# Nanobody edits at the surface of a putative synthase

The nanobody studied here covers the C-terminal helix of its target, a neighboring hydrophobic patch, and a rim of loops bearing acidic and basic side chains. The target is a putative 2-succinyl-6-hydroxy-2,4-cyclohexadiene-1-carboxylate synthase from the Bacteroidota/Chlorobiota group.

Target sequence: MLNYTTTGCTEKPVVCFLHGFMGDSSDWDEITDALSDDAHCIRVDLPGHGQSTGLPSYVYSMEGATQSLADVLDDAGIQDCHLVGYSMGGRVALYFAMNHPERVRSLVLESASPGLTSSADRDARLAVDKERSARIQNDLSGFLKEWYRMPLFKSLARYDLVESMITKRAKNDPDDLARALIGMSVGGQPSLWERLKEMDIPTLACTGALDDKYVKTTRYMAVGSRRMETVIVPDAGHNVHAERPQAFLSHLVYFLSRN

Starting nanobody: QVQLVESGGGLVQAGGSLRLSCAASGFFFEGRKMAWYRQAPGKQRELVAAIDMLGSTNYADFVKGRFTISRGNAKNTVYLQMNSLSVEDTAVYYCATIGFFPDSPIPYYWGQGTQVTVSS

Predicted structure:
């Protein structure tokens, strides 16, 4: 069973939160504190993260994570929820919504992708993630310093978030992170691009304006979707809820208020 | 903790005007739907006006264009401009927060209220 934390009154609408790679359920503290009067919030530690460690091998996959999320909802007595996913957690959220649409009242994707359409691109990405997995097992601290210097995370420095991210992420188990990176690699999942047109779930795709790659991805997702609306948040990069938490909250609340 | 403090009530002649203010603190004001309710002696508390986080408004039928709800997010304040007042508008007026989900019919927090008395 994946570890999860609940806040808010059990009789309120349920909002479930999925963190990104190297995160944990506490990444949503500021967001869920703000929602505590209106929502029953559930924050999940995804496979290999936080307290969701030492799990059976089949759990470390997109299919395994998706089934494990269903098991969490069942354990908590929840029939359906609003589902919010960031980056890797957004891929899990999207995969879950497509396979368990009856469990999802609405979907919020922060800086997330339906995957890679080309098998060559998937193979190349899996090879990269295998190399990264080895580096994590060898020297997590060194890996984190290089990871947060990548262009994708450049804007974190603008908000003085780099050192706190490194410190927080260093608490994860390197072996479990490595298993998650390989098992839940975007290179190891099927592309969900073609399935977007089949999805009939109200969806918000939220992306930071400084994240050029995901701005493009978000536009393409919206074209392929029936019920997707998009938001581009100024002065934010890949991790919108960390860099611009109040802006993320405002858009989240507005979306939830209509669904 | 959450505080809602109303002001601007008082005694006014029929046909007159009053502007009520509600200062809010202790919560994410910009994301909350706000409302004014009123309660006349011996009656149940009833909705007067509501305003959502985007400024969209809703009014009880008895308002009929006489009252205007507005909000100032920079000051965490919601207002009720009341014009063409009649004796039937005499009540205690309450500021309230309403949940943002569509199925949240009951206000979460109330102010202490401000008395409005309309004399003929």
């Amino acid at each position: 069973m994946l570890n999860y934390t609940t806040t808010g009154c059990t009789e309120k609408p349920v909002v479930c939160f999925l963190h990104g790679f190297m995160g944990d359920s506490s990444d949503w503290d500021e967001i869920t504190d703000a929602l505590s009067d209106d929502a029953h919030c559930i924050r999940v530690d995804l496979p290999g993260h936080g307290q969701s460690t030492g799990l059976p091998s089949y759990v470390y996959s997109m299919e395994g994570a998706t089934q494990s999320l269903a098991d969490v909802l069942d354990d908590a007595g929840i029939q359906d929820c609003h589902l919010v996913g960031y980056s890797m957690g957004g891929r899990v959220a999207l995969y879950f919504a497509m396979n368990h649409p009856e469990r999802v009242r609405s979907l919020v994707l922060e800086s997330a992708s339906p995957g890679l359409t080309s098998s060559a691109d998937r193979d190349a990405r899996l090879a990269v993630d295998k190399e990264r997995s080895a580096r994590i097992q060898n020297d997590l601290s060194g890996f984190l310093k290089e990871w947060y210097r990548m262009p994708l995370f450049k804007s974190l420095a603008r908000y003085d978030l780099v050192e706190s991210m490194i410190t927080k992420r260093a608490k994860n188990d390197p072996d479990d992170l490595a298993r998650a990176l390989i098992g839940m690699s975007v290179g190891g999942q099927p592309s969900l691009w073609e399935r977007l047109k089949e999805m009939d779930i109200p969806t918000l795709a939220c992306t930071g304006a400084l994240d050029d790659k995901y701005v493009k991805t978000t536009r393409y997702m919206a074209v392929g979707s029936r019920r997707m609306e998009t938001v581009i948040v100024p002065d934010a990069g890949h991790n919108v809820h960390a860099e611009r938490p109040q802006a993320f909250l405002s858009h989240l609340v507005y979306f939830l208020s209509r669904n | 903790q959450v505080q809602l403090v109303e002001s601007g009530g008082g005694l006014v002649q029929a046909g007159g005007s009053l502007r009520l203010s509600c200062a809010a603190s202790g919560f994410f004001f910009e994301g909350r739907k706000m409302a004014w309710y009123r309660q006349a002696p011996g009656k149940q508390r009833e909705l007067v006006a509501a305003i959502d986080m985007l400024g969209s408004t809703n009014y009880a039928d008895f308002v009929k264009g006489r009252f205007t709800i507005s909000r100032g997010n920079a000051k965490n304040t919601v207002y009720l401009q009341m014009n063409s007042l009649s004796v039937e508008d005499t009540a205690v007026y309450y500021c309230a927060t309403i949940g943002f989900f569509p199925d949240s019919p009951i206000p979460y927090y109330w102010g202490q209220g401000t008395q409005v008395t309309v004399s003929s």

Structures and binding changes are computed rather than measured, reflecting a model's assessment of each variant's interface. Numbering is sequential along each chain, not by an antibody scheme. Each candidate carries edits in the nanobody's binding loops (CDR1 to CDR3) and is compared with the template, the best design so far.

## p.Phe28Met/p.Phe101Asn

What happens when phenylalanines in CDR1 and CDR3 become methionine and asparagine?

The pair is predicted to destabilize the complex. In the template, Phe28 rests on target Gln246, Leu249 and Ser250, while Phe101 sits among target Pro13, Asp38, Ala39, His82 and Leu256. The candidate cannot be placed reliably. Lost aromatic packing is a plausible cause, at either site or both.

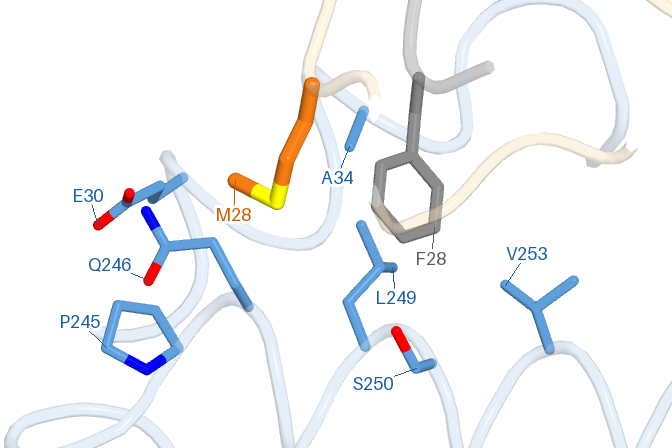
The p.Phe28Met edit, old side chain in gray and new in orange, with target residues including Gln246, Leu249 and Ser250 in blue. Dashes in these pictures mark polar contacts in a single prediction; the description keeps to bonds found in a majority of the models.

## p.Phe100Tyr

How does adding a hydroxyl to this CDR3 ring affect the design?

It is expected to hurt. Phe100 lies against target Leu35, Asp38, Val253, Leu256 and Ser257, and its backbone hydrogen-bonds to that aspartate. No dependable pose emerges with tyrosine, whose hydroxyl may be costly to bury in such nonpolar surroundings.

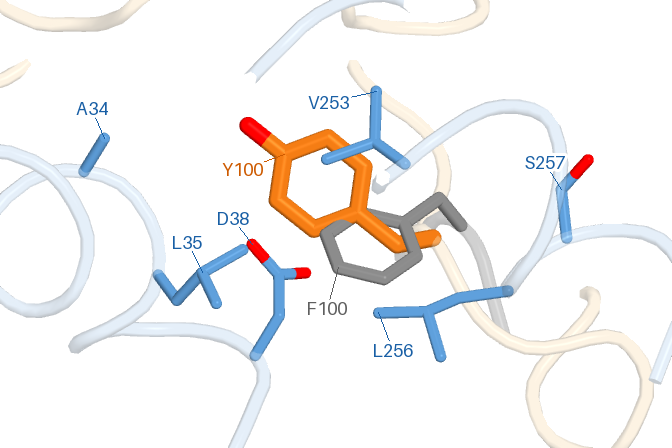
The p.Phe100Tyr edit with target Leu35, Asp38, Val253 and Leu256.

## p.Gly99Arg/p.Phe100Leu

What follows from placing arginine and leucine side by side in CDR3?

A less stable complex is predicted, with an uncertain binding geometry. Gly99 only grazes target Asp38 in the template. Arginine might crowd the loop, or leucine might underfill the space beside target Leu35 and Val253, but the effects cannot be separated.

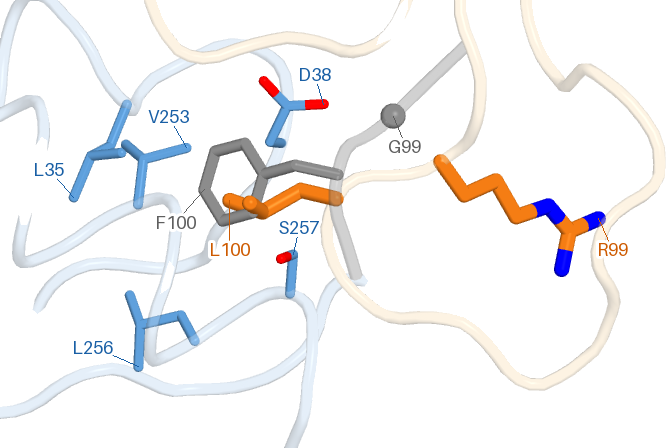
The p.Gly99Arg/p.Phe100Leu edits with target Leu35, Asp38 and Val253.

## p.Phe100Met/p.Tyr109Arg

How does CDR3 fare with methionine and arginine in place of two aromatic residues?

These edits are expected to hurt, so the starting design remains the template. Its Tyr109 touches and hydrogen-bonds to target Asp37. Arginine could in principle pair with that acid, and methionine is hydrophobic, but both are more flexible than the rings they replace. Without a trustworthy pose, the cause stays open.

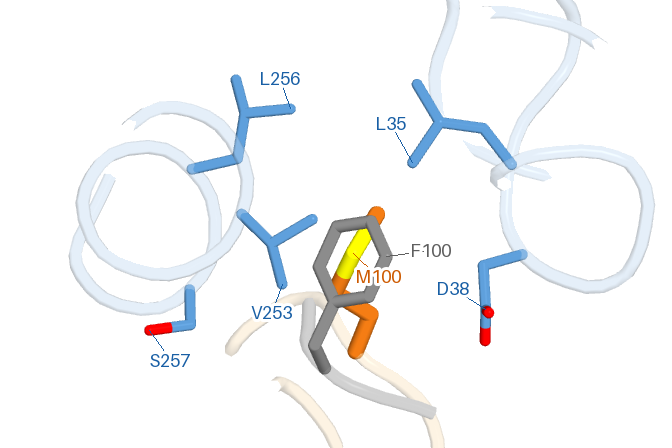
The p.Phe100Met edit with target Leu35, Val253 and Leu256.

## p.Leu54Arg/p.Asp103Glu

What comes of an arginine in CDR2 together with a longer acid in CDR3?

The combination is predicted to stabilize the complex greatly and becomes the template. Arg54 lies against target Tyr254, as leucine did. Glu103 keeps the salt bridge to target Arg105 and also reaches target Pro13. Arginine can interact favorably with aromatic rings, and glutamate's extra methylene may improve packing, so either edit could contribute.

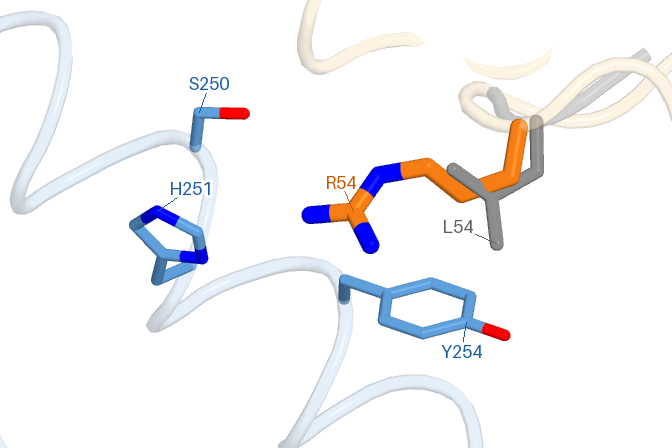
The p.Leu54Arg edit with target Ser250, His251 and Tyr254.

## p.Phe100Gly

What if this CDR3 side chain is removed altogether?

Removal is expected to hurt severely. The nanobody adopts a different pose, with Gly100 merely brushing target Glu63, Tyr95 and Asn99, away from the patch that phenylalanine occupies. This suggests that the ring helps fix where the nanobody sits.

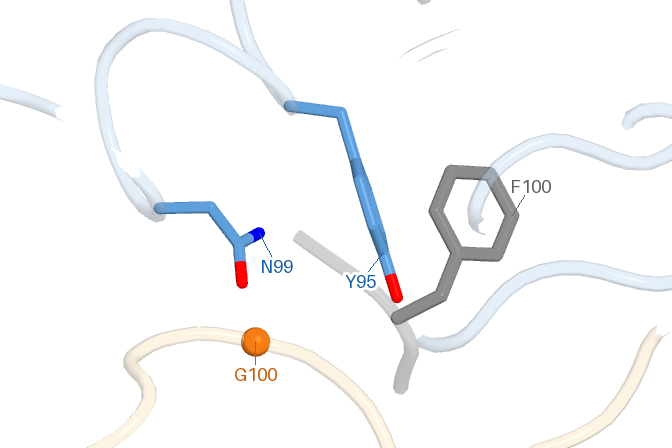
The p.Phe100Gly edit near target Tyr95 and Asn99, with the old binder laid onto the new pose.

## p.Phe101Trp/p.Glu103Asp

What is the net effect of a larger ring and a shorter acid in CDR3?

Predicted stability is about the same, and the template stays. Trp101 retains packing on target Pro13, His82 and Leu256, trades Ala39 for Val15, and hydrogen-bonds to the target's Asp38 backbone. However, Asp103 has no steady partner, and the nanobody's Phe100 loses its backbone hydrogen bond. Gains and losses may cancel.

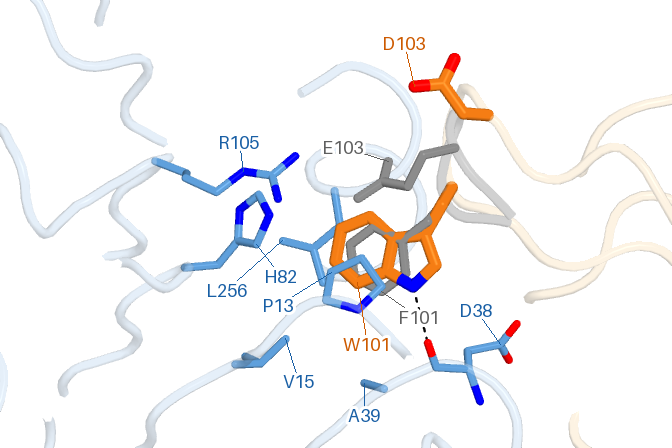
The p.Phe101Trp/p.Glu103Asp edits with target Pro13, Val15, Asp38 and Arg105.

## p.Phe101Trp/p.Pro105Lys

What happens when the same tryptophan comes with a lysine farther along CDR3?

This pair is expected to help, and both edits are carried forward. Trp101 again reaches target Val15 and bonds to the Asp38 backbone, presumably through the indole NH that phenylalanine lacks. Neither proline nor lysine at 105 steadily contacts the target. Elsewhere, nanobody Tyr108 gains a hydrogen bond to target Asp38, while nanobody Glu103 loses its salt bridge. The benefit could come from the indole, altered loop flexibility, or both.

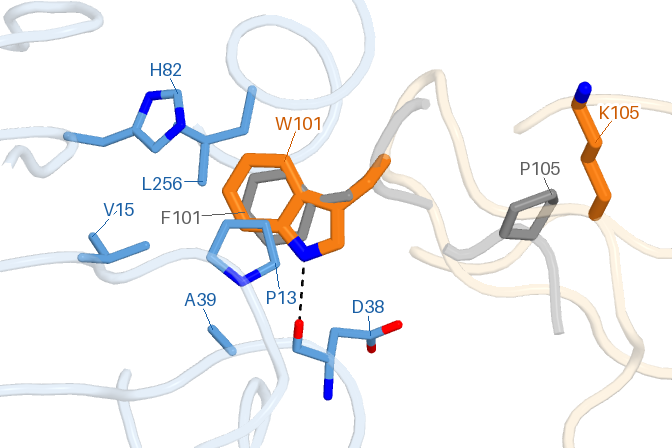
The p.Phe101Trp/p.Pro105Lys edits with target Pro13, Val15, Asp38 and His82.

## p.Arg54Asn/p.Pro102Leu

How does the complex respond to asparagine in CDR2 and leucine in CDR3?

The edits are predicted to destabilize it. Asn54 still meets target Tyr254, but Leu102 only skims target Ser257 and Arg258, where proline sits snugly. The nanobody's Trp101 also loses target Val15. Proline's rigidity may shape the loop, though the CDR2 edit could share responsibility.

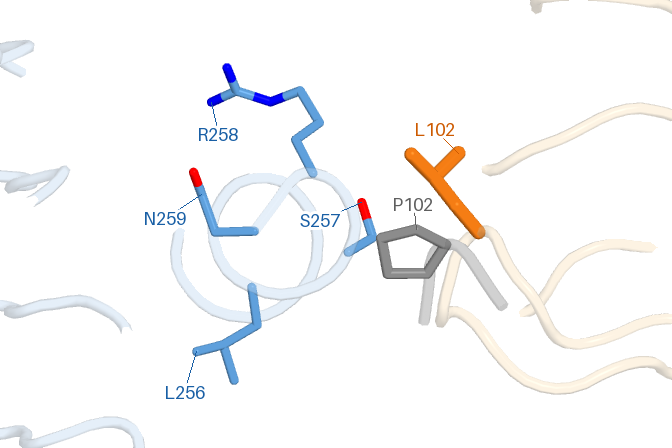
The p.Pro102Leu edit with target Ser257, Arg258 and Asn259.

## p.Gly99Tyr/p.Pro102His

What results when glycine and proline in CDR3 both become aromatic?

Strong destabilization is predicted. Tyr99 gains packing on target Lys12, Asp37 and Asp38, and His102 replaces proline's packing with a backbone-to-backbone hydrogen bond to target Ser257. Meanwhile, nanobody Tyr108 loses its packing on target Lys12 and its hydrogen bond to Asp38, and nanobody Phe28 loses target Gln246. The new tyrosine may compete for surface already in use, or either edit may distort the loop.

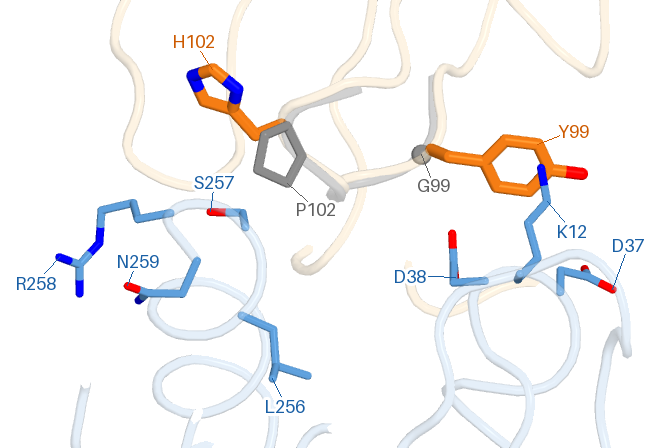
The p.Gly99Tyr/p.Pro102His edits with target Lys12, Asp37, Asp38 and Ser257.

## p.Met53Leu

What does a branched hydrophobic side chain do at this CDR2 position?

It is expected neither to help nor to hurt, so methionine stays. Packing shifts from target Tyr254 to Val253, and nanobody Glu30 gains a hydrogen bond to target Ser250. This stretch of helix appears to accept either nonpolar shape.

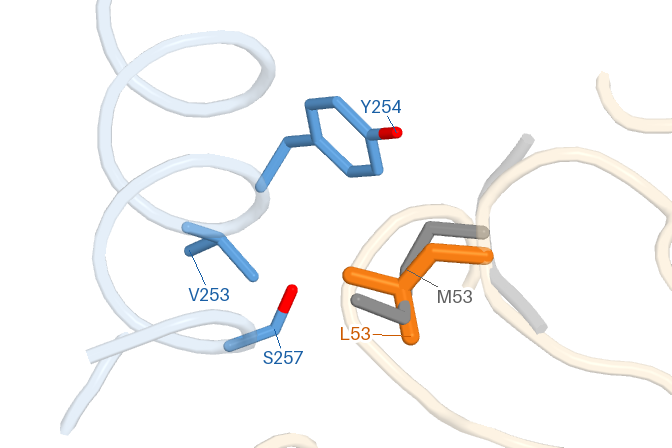
The p.Met53Leu edit with target Val253, Tyr254 and Ser257.

## p.Tyr108Asp

What is the effect of exchanging a CDR3 tyrosine for a small acid?

The exchange is predicted to stabilize the complex and enters the template. Tyrosine packs against target Lys12, Asp37 and Asp38, hydrogen-bonding to Lys12 and Asp38. Aspartate instead forms a salt bridge with that lysine, and the charge pairing may be worth more than the broader contact.

Other nanobody residues adjust too. Phe28 trades target Gln246 for Val253, Glu30 bonds to target Ser250, and Arg32 swaps its salt bridge with target Asp37 for a hydrogen bond to that residue's backbone.

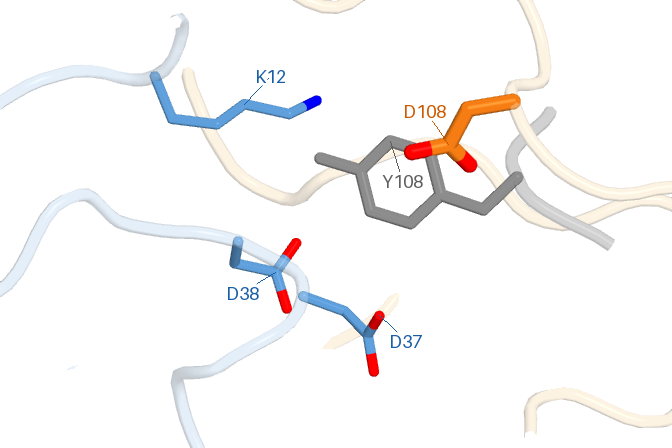
The p.Tyr108Asp edit with target Lys12, Asp37 and Asp38.

## p.Phe100Arg

How does a positive charge fare at this CDR3 position?

It is expected to hurt badly, and the candidate has no reliable placement. Although target Asp38 is close, Phe100 also lies on target Leu35, Val253 and Leu256. These nonpolar residues probably cannot compensate for stripping water from arginine.

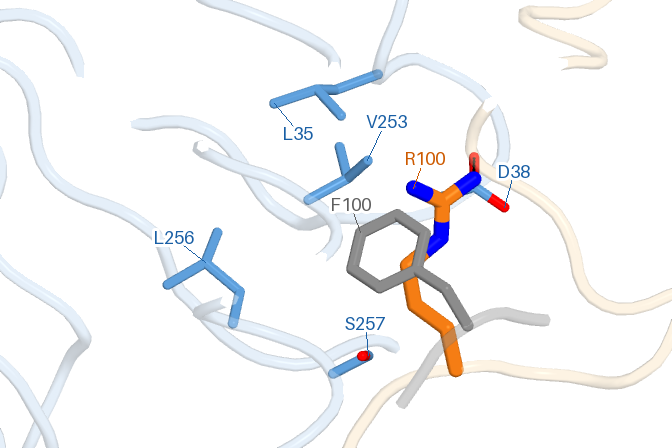
The p.Phe100Arg edit with target Leu35, Asp38, Val253 and Leu256.

## p.Phe100Tyr

What does tyrosine do here in the current template?

It is again predicted to destabilize the complex. Tyr100 keeps target Asp38 and Val253 but loses Leu35, Leu256 and Ser257, while nanobody Trp101 picks up target Ala39. The hydroxyl seems to keep the ring from settling fully into the hydrophobic patch.

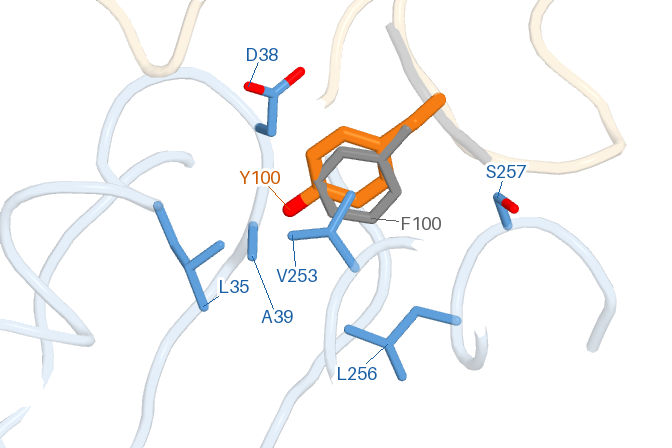
The p.Phe100Tyr edit with target Leu35, Asp38, Ala39 and Val253.

## p.Gly31Phe

What happens when a CDR1 glycine acquires a phenyl ring?

The edit is expected to hurt. Glycine hardly reaches target Val253, whereas Phe31 covers target Leu249, Ser250 and Val253. At the same time, nanobody Phe28 loses that valine and nanobody Glu30 loses its bond to that serine, suggesting that the new ring displaces its neighbors.

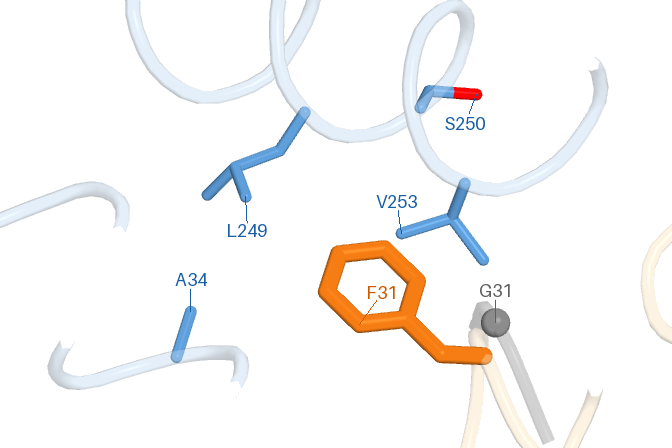
The p.Gly31Phe edit with target Leu249, Ser250 and Val253.

## p.Arg54Val/p.Trp101Glu

How do valine in CDR2 and glutamate in CDR3 change the prediction?

Together they are predicted to destabilize the complex greatly, leaving no credible pose. The edits remove arginine from beside target Tyr254 and the indole from target Pro13, Val15, His82 and Leu256. An acid probably suits that largely nonpolar site poorly, especially near target Asp38, though valine may also contribute.

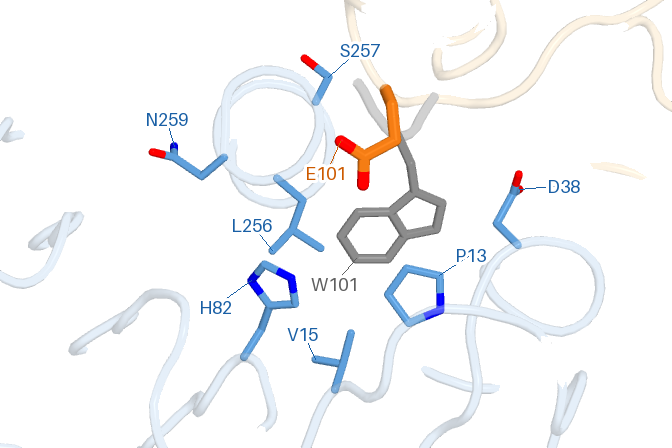
The p.Trp101Glu edit with target Pro13, Val15, Asp38 and His82, with the variant laid onto the earlier design's pose.

## p.Phe28Lys

What follows when lysine replaces this CDR1 phenylalanine?

Lysine is expected to hurt and is not kept. Phe28 lies against target Ala34, Leu249, Ser250 and Val253, whereas Lys28 makes only glancing contacts. The nanobody also loses the Glu30 and Arg32 hydrogen bonds and the Asp108 salt bridge, so the ring may steady the wider interface.

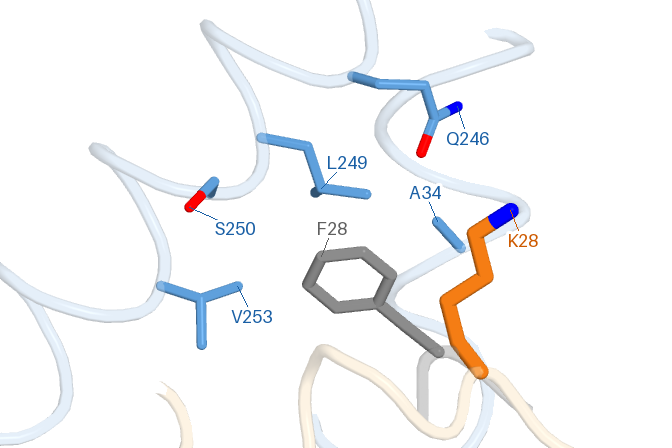
The p.Phe28Lys edit with target Ala34, Gln246, Leu249 and Val253.

## The resulting design

The best design overall carries p.Leu54Arg/p.Phe101Trp/p.Asp103Glu/p.Pro105Lys/p.Tyr108Asp. Its interface is confidently modelled, and its complex is predicted to be far more stable than the starting one.

Final nanobody: QVQLVESGGGLVQAGGSLRLSCAASGFFFEGRKMAWYRQAPGKQRELVAAIDMRGSTNYADFVKGRFTISRGNAKNTVYLQMNSLSVEDTAVYYCATIGFWPESKIPDYWGQGTQVTVSS

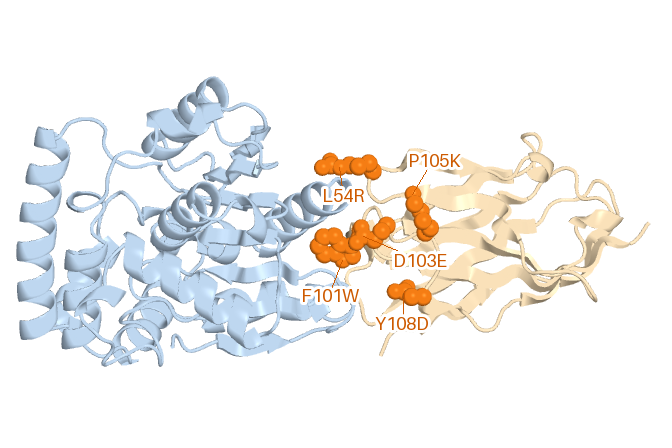
The whole final complex, with the target pale blue, the nanobody pale orange and side chains that differ from the start as orange spheres.

## What this target wants from a binder

The predictions favor an aromatic core. The clearest preference is for nanobody Phe100 against target Leu35, Val253 and Leu256. Nanobody Phe28 covers target Ala34 and the C-terminal helix. Position 101 appears to suit a large ring, with tryptophan also bonding to the target's Asp38 backbone, although it is never edited alone.

At the rim, the predictions favor complementary polar groups on the nanobody: Asp108 for target Lys12, Arg32 and Tyr109 for the target's Asp37 and Asp38 loop, and Glu30 for target Ser250. Of these, only position 108 is tested in isolation. Nanobody position 53 accepts methionine or leucine, while Arg54, Glu103 and Lys105 have support only from paired edits.

The predictions argue against adding a hydroxyl, introducing a positive charge or removing the side chain at nanobody position 100, and against lysine at 28 or a bulky ring at 31. With less certainty, they discourage polar, nonaromatic residues at 101 and replacement of Gly99 or Pro102. Added bulk is expected to be a poor trade where it costs neighboring residues their contacts.